The binder covered a mostly helical surface of the ribonuclease VapC from Acidobacteriota, where hydrophobic side chains and a short loop lay among charged residues. It was a 94-residue minibinder that made most of its contacts through its first two helices. All structures and effects on binding described here were computed, not measured.

Target sequence: MKIVLDTNVLVAAMIARGVCADLFERVIADHELMLSPHILGEFERVMISKFKFDKARVERSLALFRRVGQIVMPEPLAEPVCRDRDDDAVLALAQSSGADCLVTGDDDLLILGSFRRIPIISPRTFLTFEPLHDAE

Starting binder sequence: GRRREIREEFYDLQEEFFEDMIELLKDNKEDSDGQLTDEDLEMFRLALRILYLNDDDDYDDDDIDDFIEKLKNGEITYDRAVELLEEFRERGEQ

Backbone model:
């Protein structure tokens, strides 16, 4: 499957053991991680500017993401959907990449339930969800 | 193989980041004798949000706001708050 992980799921996976780390490992092992320059830029901003982590270590994590994920340059949404433009950028990635699901902890995205037939689910729901196998 | 190497690199980075986060929070303690800055509180808020997202428990922003308020008013000492964050890592290991 093609999976989009929201920026905070990527941050949570990289900082601590738990649900997000387990789901990240499953996605890179059994699925396709879809990424964009916007999500990587937001990840970098959170890690460096908010957490004050060492820049070289953050660059190592970005290099890892680029090696395990597929970088897509999405078209912007035709009109705003969410209050937050960063959330709209995540939806744009999900749409443009042909994602099978979007995994997020953000209530503003979760309340949508789906976007353009793409399910929007929590990390916990993903781990209990049996991934649809692409048998084509 | 390559998947094992990627997995090892991921968990090495993760441990380094978690240790760095705790060390940065402890450094704030050494600089903050009883008065936390807005930046200190924002870093704690982000750390709590990240750890709650990783936890099996269903926490929300109200729980984070309650924790931050207790930290501001001294109901929880800064040292105790850092210890609680370290305890979240231990729970995630199980």
């Amino acid at each position: 499957m093609k999976i989009v992980l929201d920026t905070n799921v990527l941050v949570a996976a990289m900082i601590a053991r738990g649900v997000c780390a387990d789901l990240f490992e499953r996605v890179i092992a059994d699925h396709e991680l879809m990424l964009s320059p916007h999500i990587l830029g937001e990840f970098e901003r959170v890690m460096i500017s908010k957490f004050k982590f060492d820049k070289a270590r953050v660059e190592r994590s970005l290099a890892l993401f680029r090696r395990v994920g597929q970088i897509v340059m999405p078209e912007p949404l035709a009109e705003p959907v969410c209050r937050d433009r960063d959330d709209d950028a995540v939806l744009a990635l999900a749409q443009s990449s042909g994602a099978d699901c979007l995994v997020t902890g953000d209530d503003d995205l979760l309340i949508l339930g789906s976007f353009r037939r793409i399910p929007i689910i929590s990390p916990r729901t993903f781990l209990t969800f049996e991934p649809l196998h692409d048998a084509e | 193989g390559r998947r094992r190497e990627i997995r090892e690199e991921f968990y090495d980075l993760q441990e380094e980041f978690f240790e760095d986060m705790i060390e940065l929070l402890k450094d704030n303690k050494e600089d903050s004798d009883g008065q936390l800055t807005d930046e200190d509180l924002e870093m704690f808020r982000l750390a709590l949000r990240i750890l709650y997202l990783n936890d099996d428990d269903d926490y929300d922003d109200d729980d984070i706001d309650d924790f931050i308020e207790k930290l501001k008013n001294g109901e929880i000492t800064y040292d105790r708050a850092v210890e609680l964050l370290e305890e979240f890592r231990e729970r995630g290991e199980q």

The starting binder served as the first working design, and each new design added mutations to whichever version then held that role.

In silico, p.Leu24Tyr/p.Asp57Glu left predicted affinity about the same. The binder's Leu24 had rested against target Phe53, whereas tyrosine found no stable partner. Glutamate at binder position 57 lost a marginal contact with target Arg124. Neither contact seemed essential, and the working design stayed as it was.

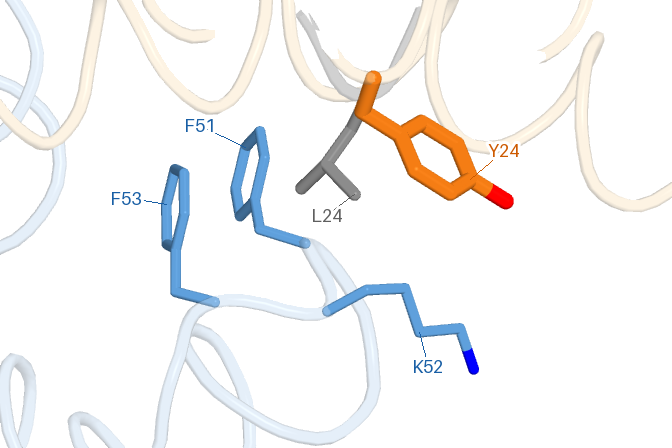
The p.Leu24Tyr site near target Phe51, Lys52 and Phe53, with the old side chain gray, the new one orange and target residues blue. Dashes in these pictures mark polar contacts in a single prediction; the text goes by what most predictions agree on, which may be fewer bonds.

The prediction for p.Arg3Ile/p.Arg7Tyr was affinity-neutral. Isoleucine gave up the contact between binder Arg3 and target Ala29. Further along the first helix, tyrosine replaced a salt bridge to target Glu25 with packing against Glu25 and Ile28, perhaps an even trade. Neither mutation was kept.

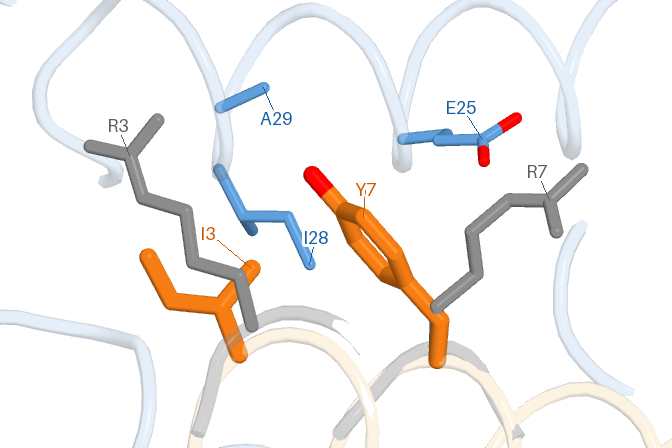
The p.Arg3Ile/p.Arg7Tyr sites with target Glu25, Ile28 and Ala29.

Once p.Met43Thr/p.Glu93Lys was introduced, the modelled interaction strengthened, and this became the working design. Met43, in the binder's second helix, had leaned on target Phe51 and Lys52, while the shorter threonine only grazed Lys50 and Phe51. Lysine at binder position 93 made less contact with target Arg17 than glutamate had, and binder Leu24 shifted from target Phe53 to Phe51. These contacts did not readily explain the gain.

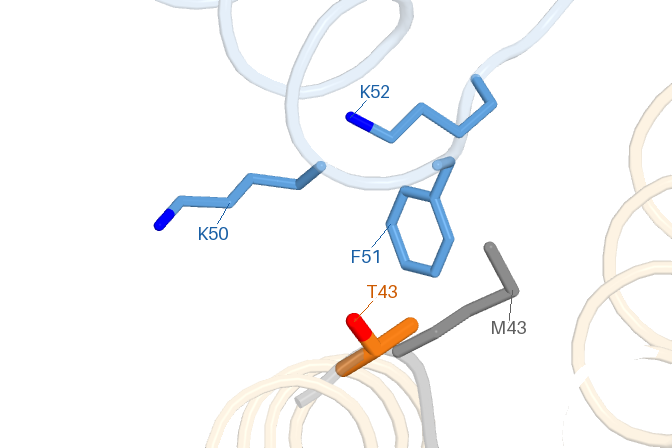
The p.Met43Thr site with target Lys50, Phe51 and Lys52.

Against the working design, p.Leu46Lys/p.Asp56Phe lost heavily on predicted binding and was dropped. Lysine kept binder Leu46's contacts with target Lys50 and Phe51 and added a hydrogen bond to the Lys50 backbone, but it brought positive charge beside a lysine and an aromatic ring. In the binder's loop, phenylalanine lost Asp56's salt bridge and backbone hydrogen bond to target Arg124. Binder Phe17 and Phe18 also slipped off target Ile15. Either mutation could have been responsible.

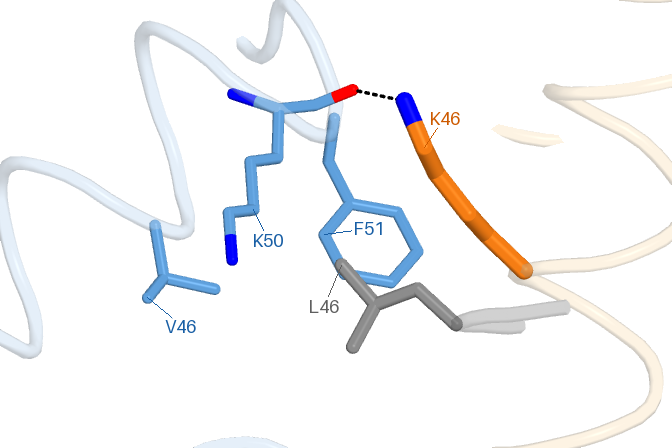
The p.Leu46Lys site with target Val46, Lys50 and Phe51.

In this model, p.Leu53Met/p.Gly92Leu appeared to make the binder better at binding, and both mutations were carried forward. Late in the second helix, binder Leu53 had touched target Val9, Cys20 and Pro123. Methionine kept the first two and reached Asn8 and Ala12 in place of Pro123, suggesting that a flexible, unbranched chain suited this spot. Binder Leu92 only brushed target Arg17 and Gly18, although its share of the gain could not be separated.

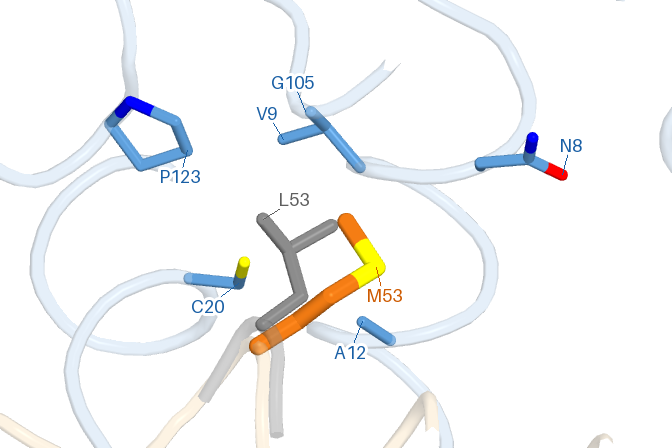
The p.Leu53Met site with target Asn8, Val9, Ala12, Cys20 and Pro123.

By the calculation, p.Glu16Arg/p.Leu92His did not appreciably alter affinity, and it was set aside. Binder Glu16 had formed salt bridges with target Arg57 and Arg60, and arginine replaced them with a like charge close to Arg57. Binder His92 settled against target Arg17. Either that contact compensated or the salt bridges had been worth little.

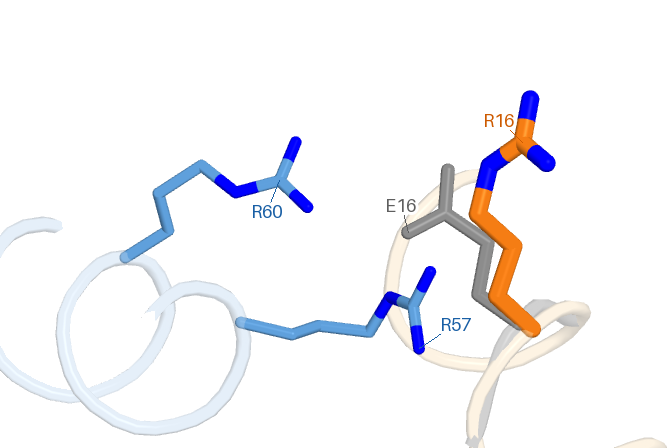
The p.Glu16Arg site with target Arg57 and Arg60.

The computed verdict on p.Phe17Asn/p.Asp20Ala was affinity-enhancing, making it the new working design. Phe17, in the binder's first helix, had nestled among target Met14, Ile15, Met47, Phe53, Arg57, Val58 and Ser61. Asparagine retained the Phe53 contact and hydrogen-bonded to the Met14 backbone. Alanine at binder position 20 gave up a salt bridge to target Arg57 but sat against Arg57 and Phe53, while binder Thr43 gained a hydrogen bond to the target's Lys50 backbone. Smaller side chains may have let the helices seat better despite the lost packing.

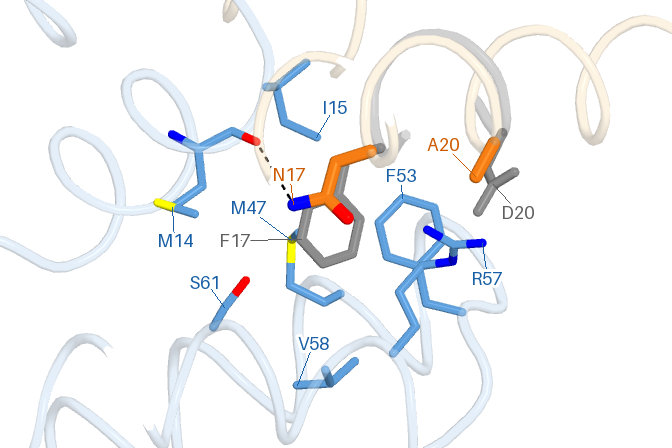
The p.Phe17Asn/p.Asp20Ala sites with target Met14, Ile15, Met47, Phe53, Arg57 and Ser61.

With p.Gly1His/p.Glu16Asp in place, the predicted interaction persisted essentially unaltered, and the working design stood. The binder's first residue had no lasting target contact in either form. Aspartate, though shorter than glutamate, preserved the salt bridge to target Arg60 and added a backbone hydrogen bond to target Arg57.

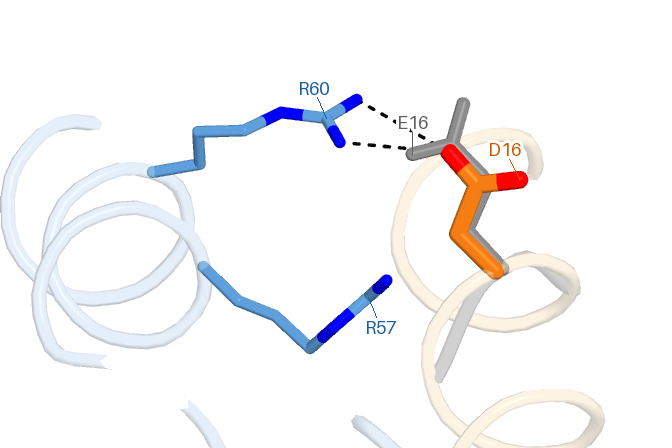
The p.Glu16Asp site with target Arg57 and Arg60.

Compared with the working design, p.Tyr11Glu/p.Asp56Glu likely tied on predicted binding and was not adopted. Binder Tyr11 had lain against target Arg17 and Glu25, hydrogen-bonding to the latter. Glutamate lost those contacts and put a like charge near Glu25, with surprisingly little consequence. Binder Glu56 preserved the backbone hydrogen bond to target Arg124.

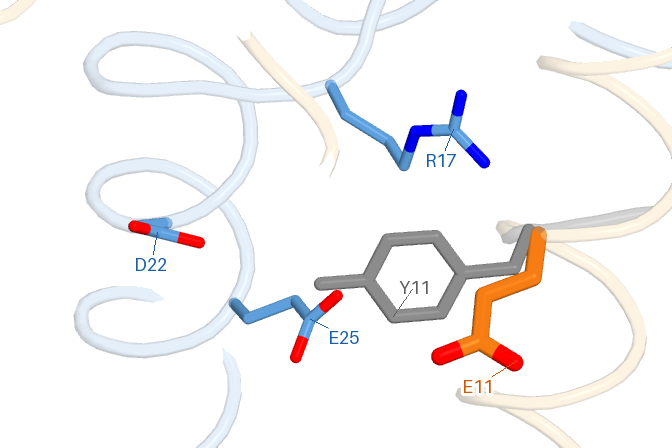
The p.Tyr11Glu site with target Arg17, Asp22 and Glu25.

The model suggested that p.Arg7Leu/p.Glu39Gln left the binder no better or worse at binding, so nothing was carried over. Like tyrosine earlier, leucine at binder position 7 exchanged the salt bridge for packing against target Glu25 and Ile28. Binder Gln39 gave up a salt bridge to target Lys52 but still touched it and hydrogen-bonded to the Lys50 backbone. Neutral contacts apparently could stand in for both ion pairs.

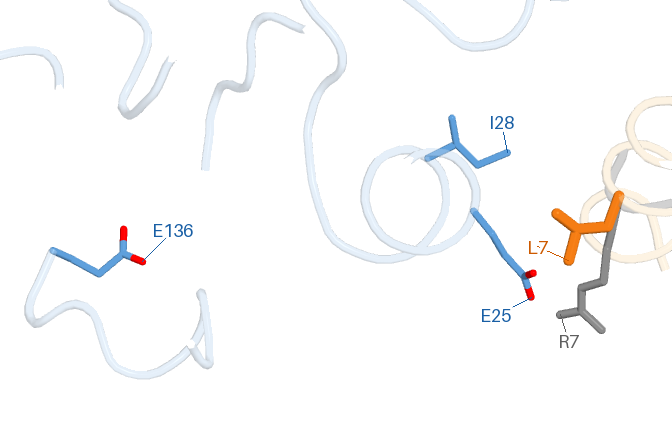
The p.Arg7Leu site with target Glu25 and Ile28.

In silico, p.Leu24Tyr/p.Ala47Phe produced no clear change in expected affinity and was passed over. Binder Leu24 now touched target Phe51 and Lys52, and tyrosine kept only Lys52. Phenylalanine at binder position 47 made fuller contact with target Phe51 than alanine had, but binder Met21 lost that ring and Thr43 lost its hydrogen bond. The extra bulk seemed merely to redistribute contacts.

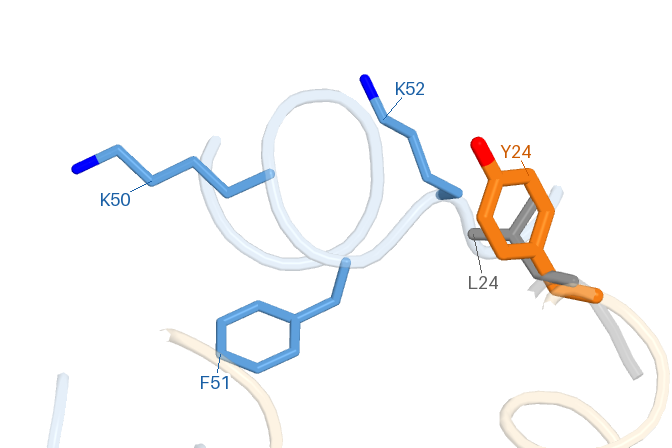
The p.Leu24Tyr site with target Lys50, Phe51 and Lys52.

The prediction for p.Met53Leu/p.Asp55Ile was affinity-reducing, and the pair was discarded. Restoring leucine to the binder recovered target Pro123 but surrendered Asn8 and Ala12. Isoleucine in the binder's loop lost Asp55's backbone hydrogen bond to target Arg124 and only skimmed Val19. The result agreed with a preference for methionine at position 53, but the loop mutation could equally have caused it.

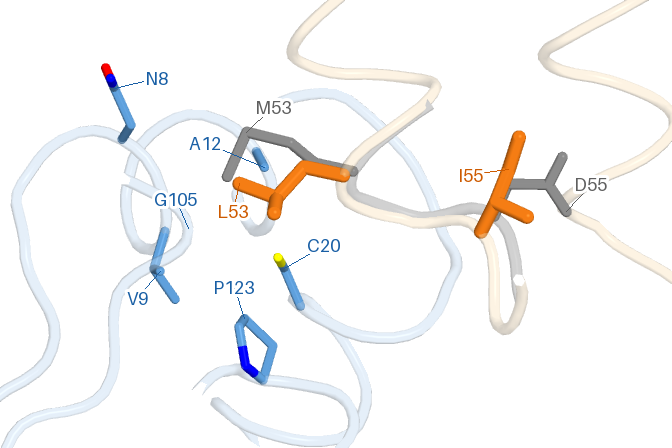
The p.Met53Leu/p.Asp55Ile sites with target Asn8, Val9, Ala12, Cys20 and Pro123.

After p.Phe18Tyr/p.Asp56Glu was introduced, the computed interaction held steady, leaving the working design in place. Both mutations were conservative. Binder Tyr18 met target Ile15 as phenylalanine had, and binder Glu56 again kept both the negative charge and the backbone hydrogen bond to target Arg124.

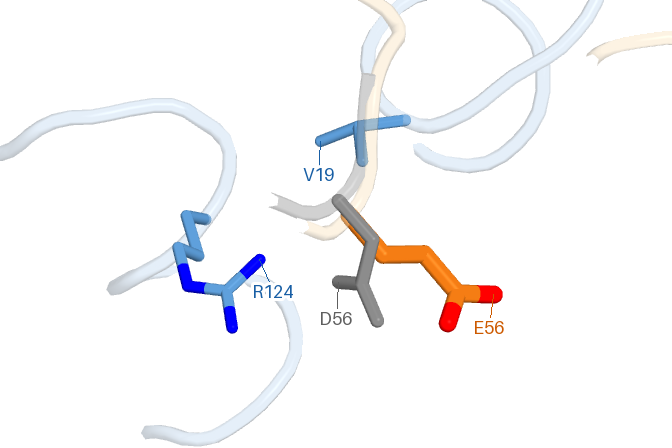
The p.Asp56Glu site with target Val19 and Arg124.

Set against the working design, p.Gln14Glu/p.Asn17Gln fell far behind on predicted binding and was rejected. Binder Gln14 had hydrogen-bonded to the backbone of target Ala13, Ala16 and Arg17. Glutamate kept the packing and gained a salt bridge to Arg17, but lost the bonds to Ala13 and Ala16, plausibly because a carboxylate cannot donate hydrogen bonds as an amide does. Binder Gln17 retained its bond to target Met14 and added contacts with Arg57 and Ser61. Position 14 was therefore the likelier culprit, though it was not tested alone.

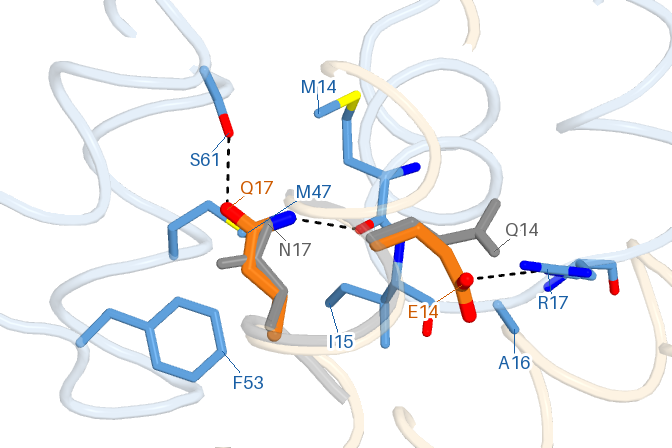
The p.Gln14Glu/p.Asn17Gln sites with target Met14, Ala16, Arg17, Phe53 and Ser61.

In this model, p.Tyr11His/p.Gln14Trp appeared to leave the binder far worse at binding, and it was not retained. Binder His11 still hydrogen-bonded to target Glu25, though without tyrosine's packing. Tryptophan covered target Met14 through Arg17 but made none of Gln14's backbone hydrogen bonds. Since position 11 had already tolerated glutamate, the loss again pointed toward the missing glutamine.

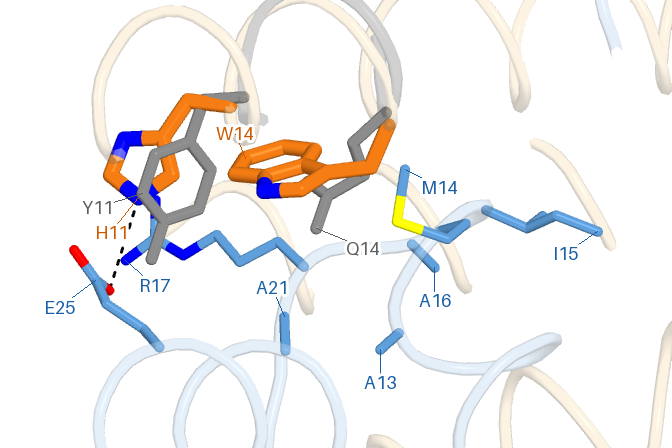
The p.Tyr11His/p.Gln14Trp sites with target Ala13 through Arg17 and Glu25.

By the calculation, p.Asn17Phe/p.Ala47Leu lowered affinity, so the working design kept its asparagine and alanine. The returning phenylalanine regained most of its old contacts but lost the hydrogen bond to the target's Met14 backbone. Nearby, binder Leu13 came away from target Met14 and Leu64, and binder Phe18 from target Ile15. Binder Leu47 made only glancing contact with target Ile15 and Phe51. The ring may have displaced its neighbours, although a cost from Leu47 could not be excluded.

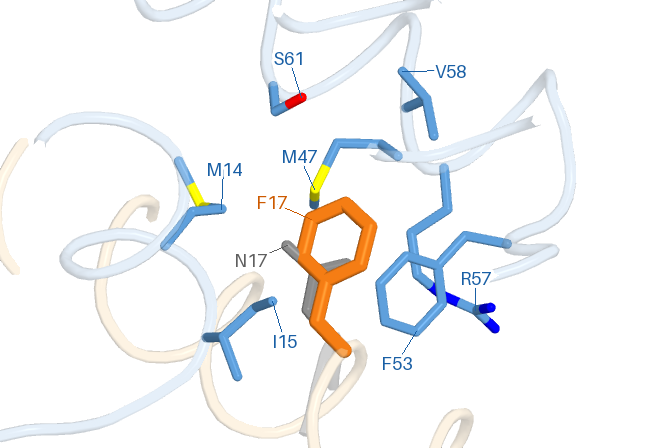
The p.Asn17Phe site with target Met14, Met47, Phe53, Arg57, Val58 and Ser61.

The computed verdict on p.Leu13Met/p.Glu16Met was affinity-neutral, and neither was taken forward. Binder Met13 reproduced leucine's contacts with target Met14, Arg60 and Leu64. Binder Met16 lost the salt bridge to target Arg60 and made a backbone hydrogen bond to Arg57. With acidic, basic and nonpolar residues all tolerated, charge at position 16 seemed unimportant.

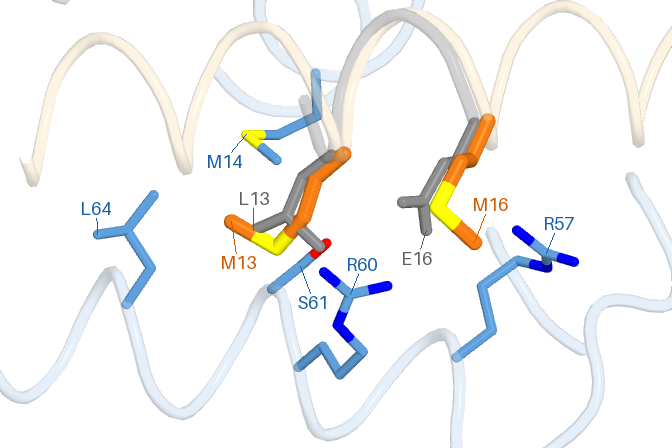
The p.Leu13Met/p.Glu16Met sites with target Met14, Arg57, Arg60 and Leu64.

Once p.Glu15Asn/p.Leu24Glu was made, the modelled interaction stayed much as before, as did the working design. Binder position 15 had no consistent target contact with either side chain. Glutamate at binder position 24 lay against target Phe51 and Lys52 just as leucine had, suggesting that this site did not demand a hydrophobic residue.

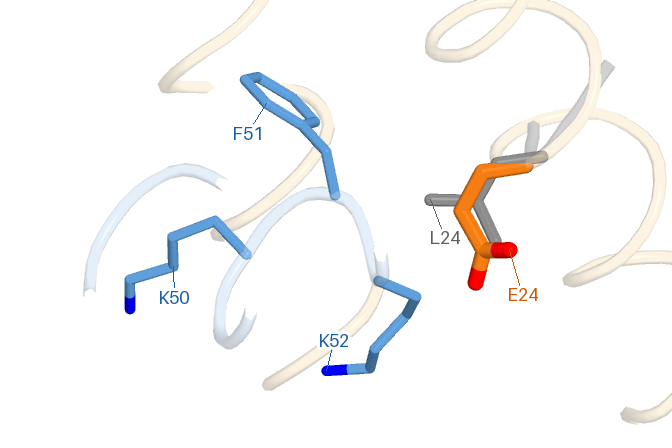
The p.Leu24Glu site with target Lys50, Phe51 and Lys52.

Against the working design, p.Leu51Met/p.Asp58Tyr likely drew level on predicted binding and was left out. Methionine at binder position 51 turned a faint contact with target Ala16 into proper packing. Tyrosine removed binder Asp58's salt bridge to target Arg124 and found no new partner. The effects may have cancelled, or both may have been small.

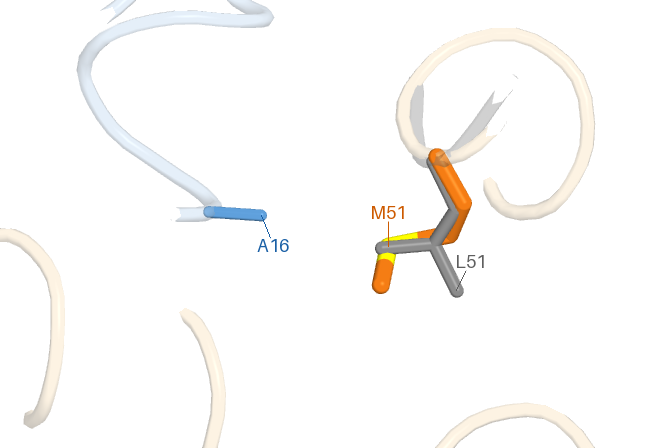
The p.Leu51Met site with target Ala16.

The best design overall thus carried p.Phe17Asn/p.Asp20Ala/p.Met43Thr/p.Leu53Met/p.Gly92Leu/p.Glu93Lys. It was predicted to bind far better than the starting binder, with a confidently modelled interface.

Final binder sequence: GRRREIREEFYDLQEENFEAMIELLKDNKEDSDGQLTDEDLETFRLALRILYMNDDDDYDDDDIDDFIEKLKNGEITYDRAVELLEEFRERLKQ

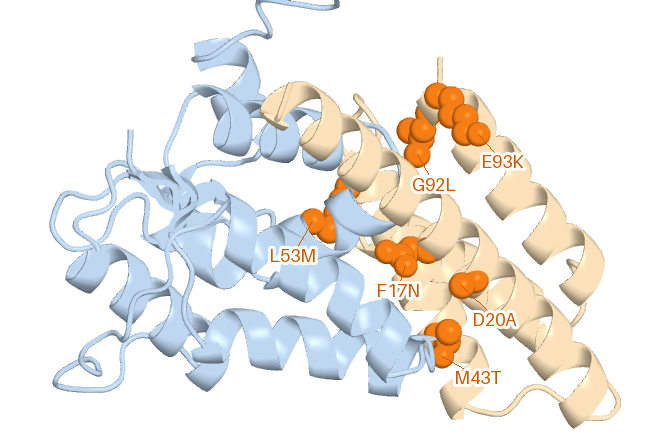
The final complex, with the target pale blue, the binder pale orange and side chains that differ from the start as orange spheres.

For this target, the predictions favored amides that hydrogen-bond to the exposed backbone in and around the target's Ala16–Gly18 loop. Binder Gln14 was the clearest case, since designs replacing it with an acid or a large aromatic both fared far worse. They also favored asparagine over phenylalanine at binder position 17, together with alanine at 20, threonine at 43 and methionine at 53, although each arrived with a partner mutation. Binder Asn54 bonded to the same stretch of target backbone but was never varied.

Around those polar contacts, the modelled interface relied on hydrophobic side chains: binder Phe10 and Leu13 against target Met14 and Leu64, and binder Met21, Leu46 and Ile50 against target Phe51. Of these, position 13 accepted methionine, while lysine at 46 belonged to a design with a large predicted loss. The predictions likewise favored keeping binder positions 55 and 56 acidic beside target Arg124, and avoiding bulky hydrophobic residues there. Binder positions 7, 11, 16, 24 and 39 tolerated varied chemistry, so the salt bridges among them appeared less worth protecting than the hydrogen bonds to the target's loop.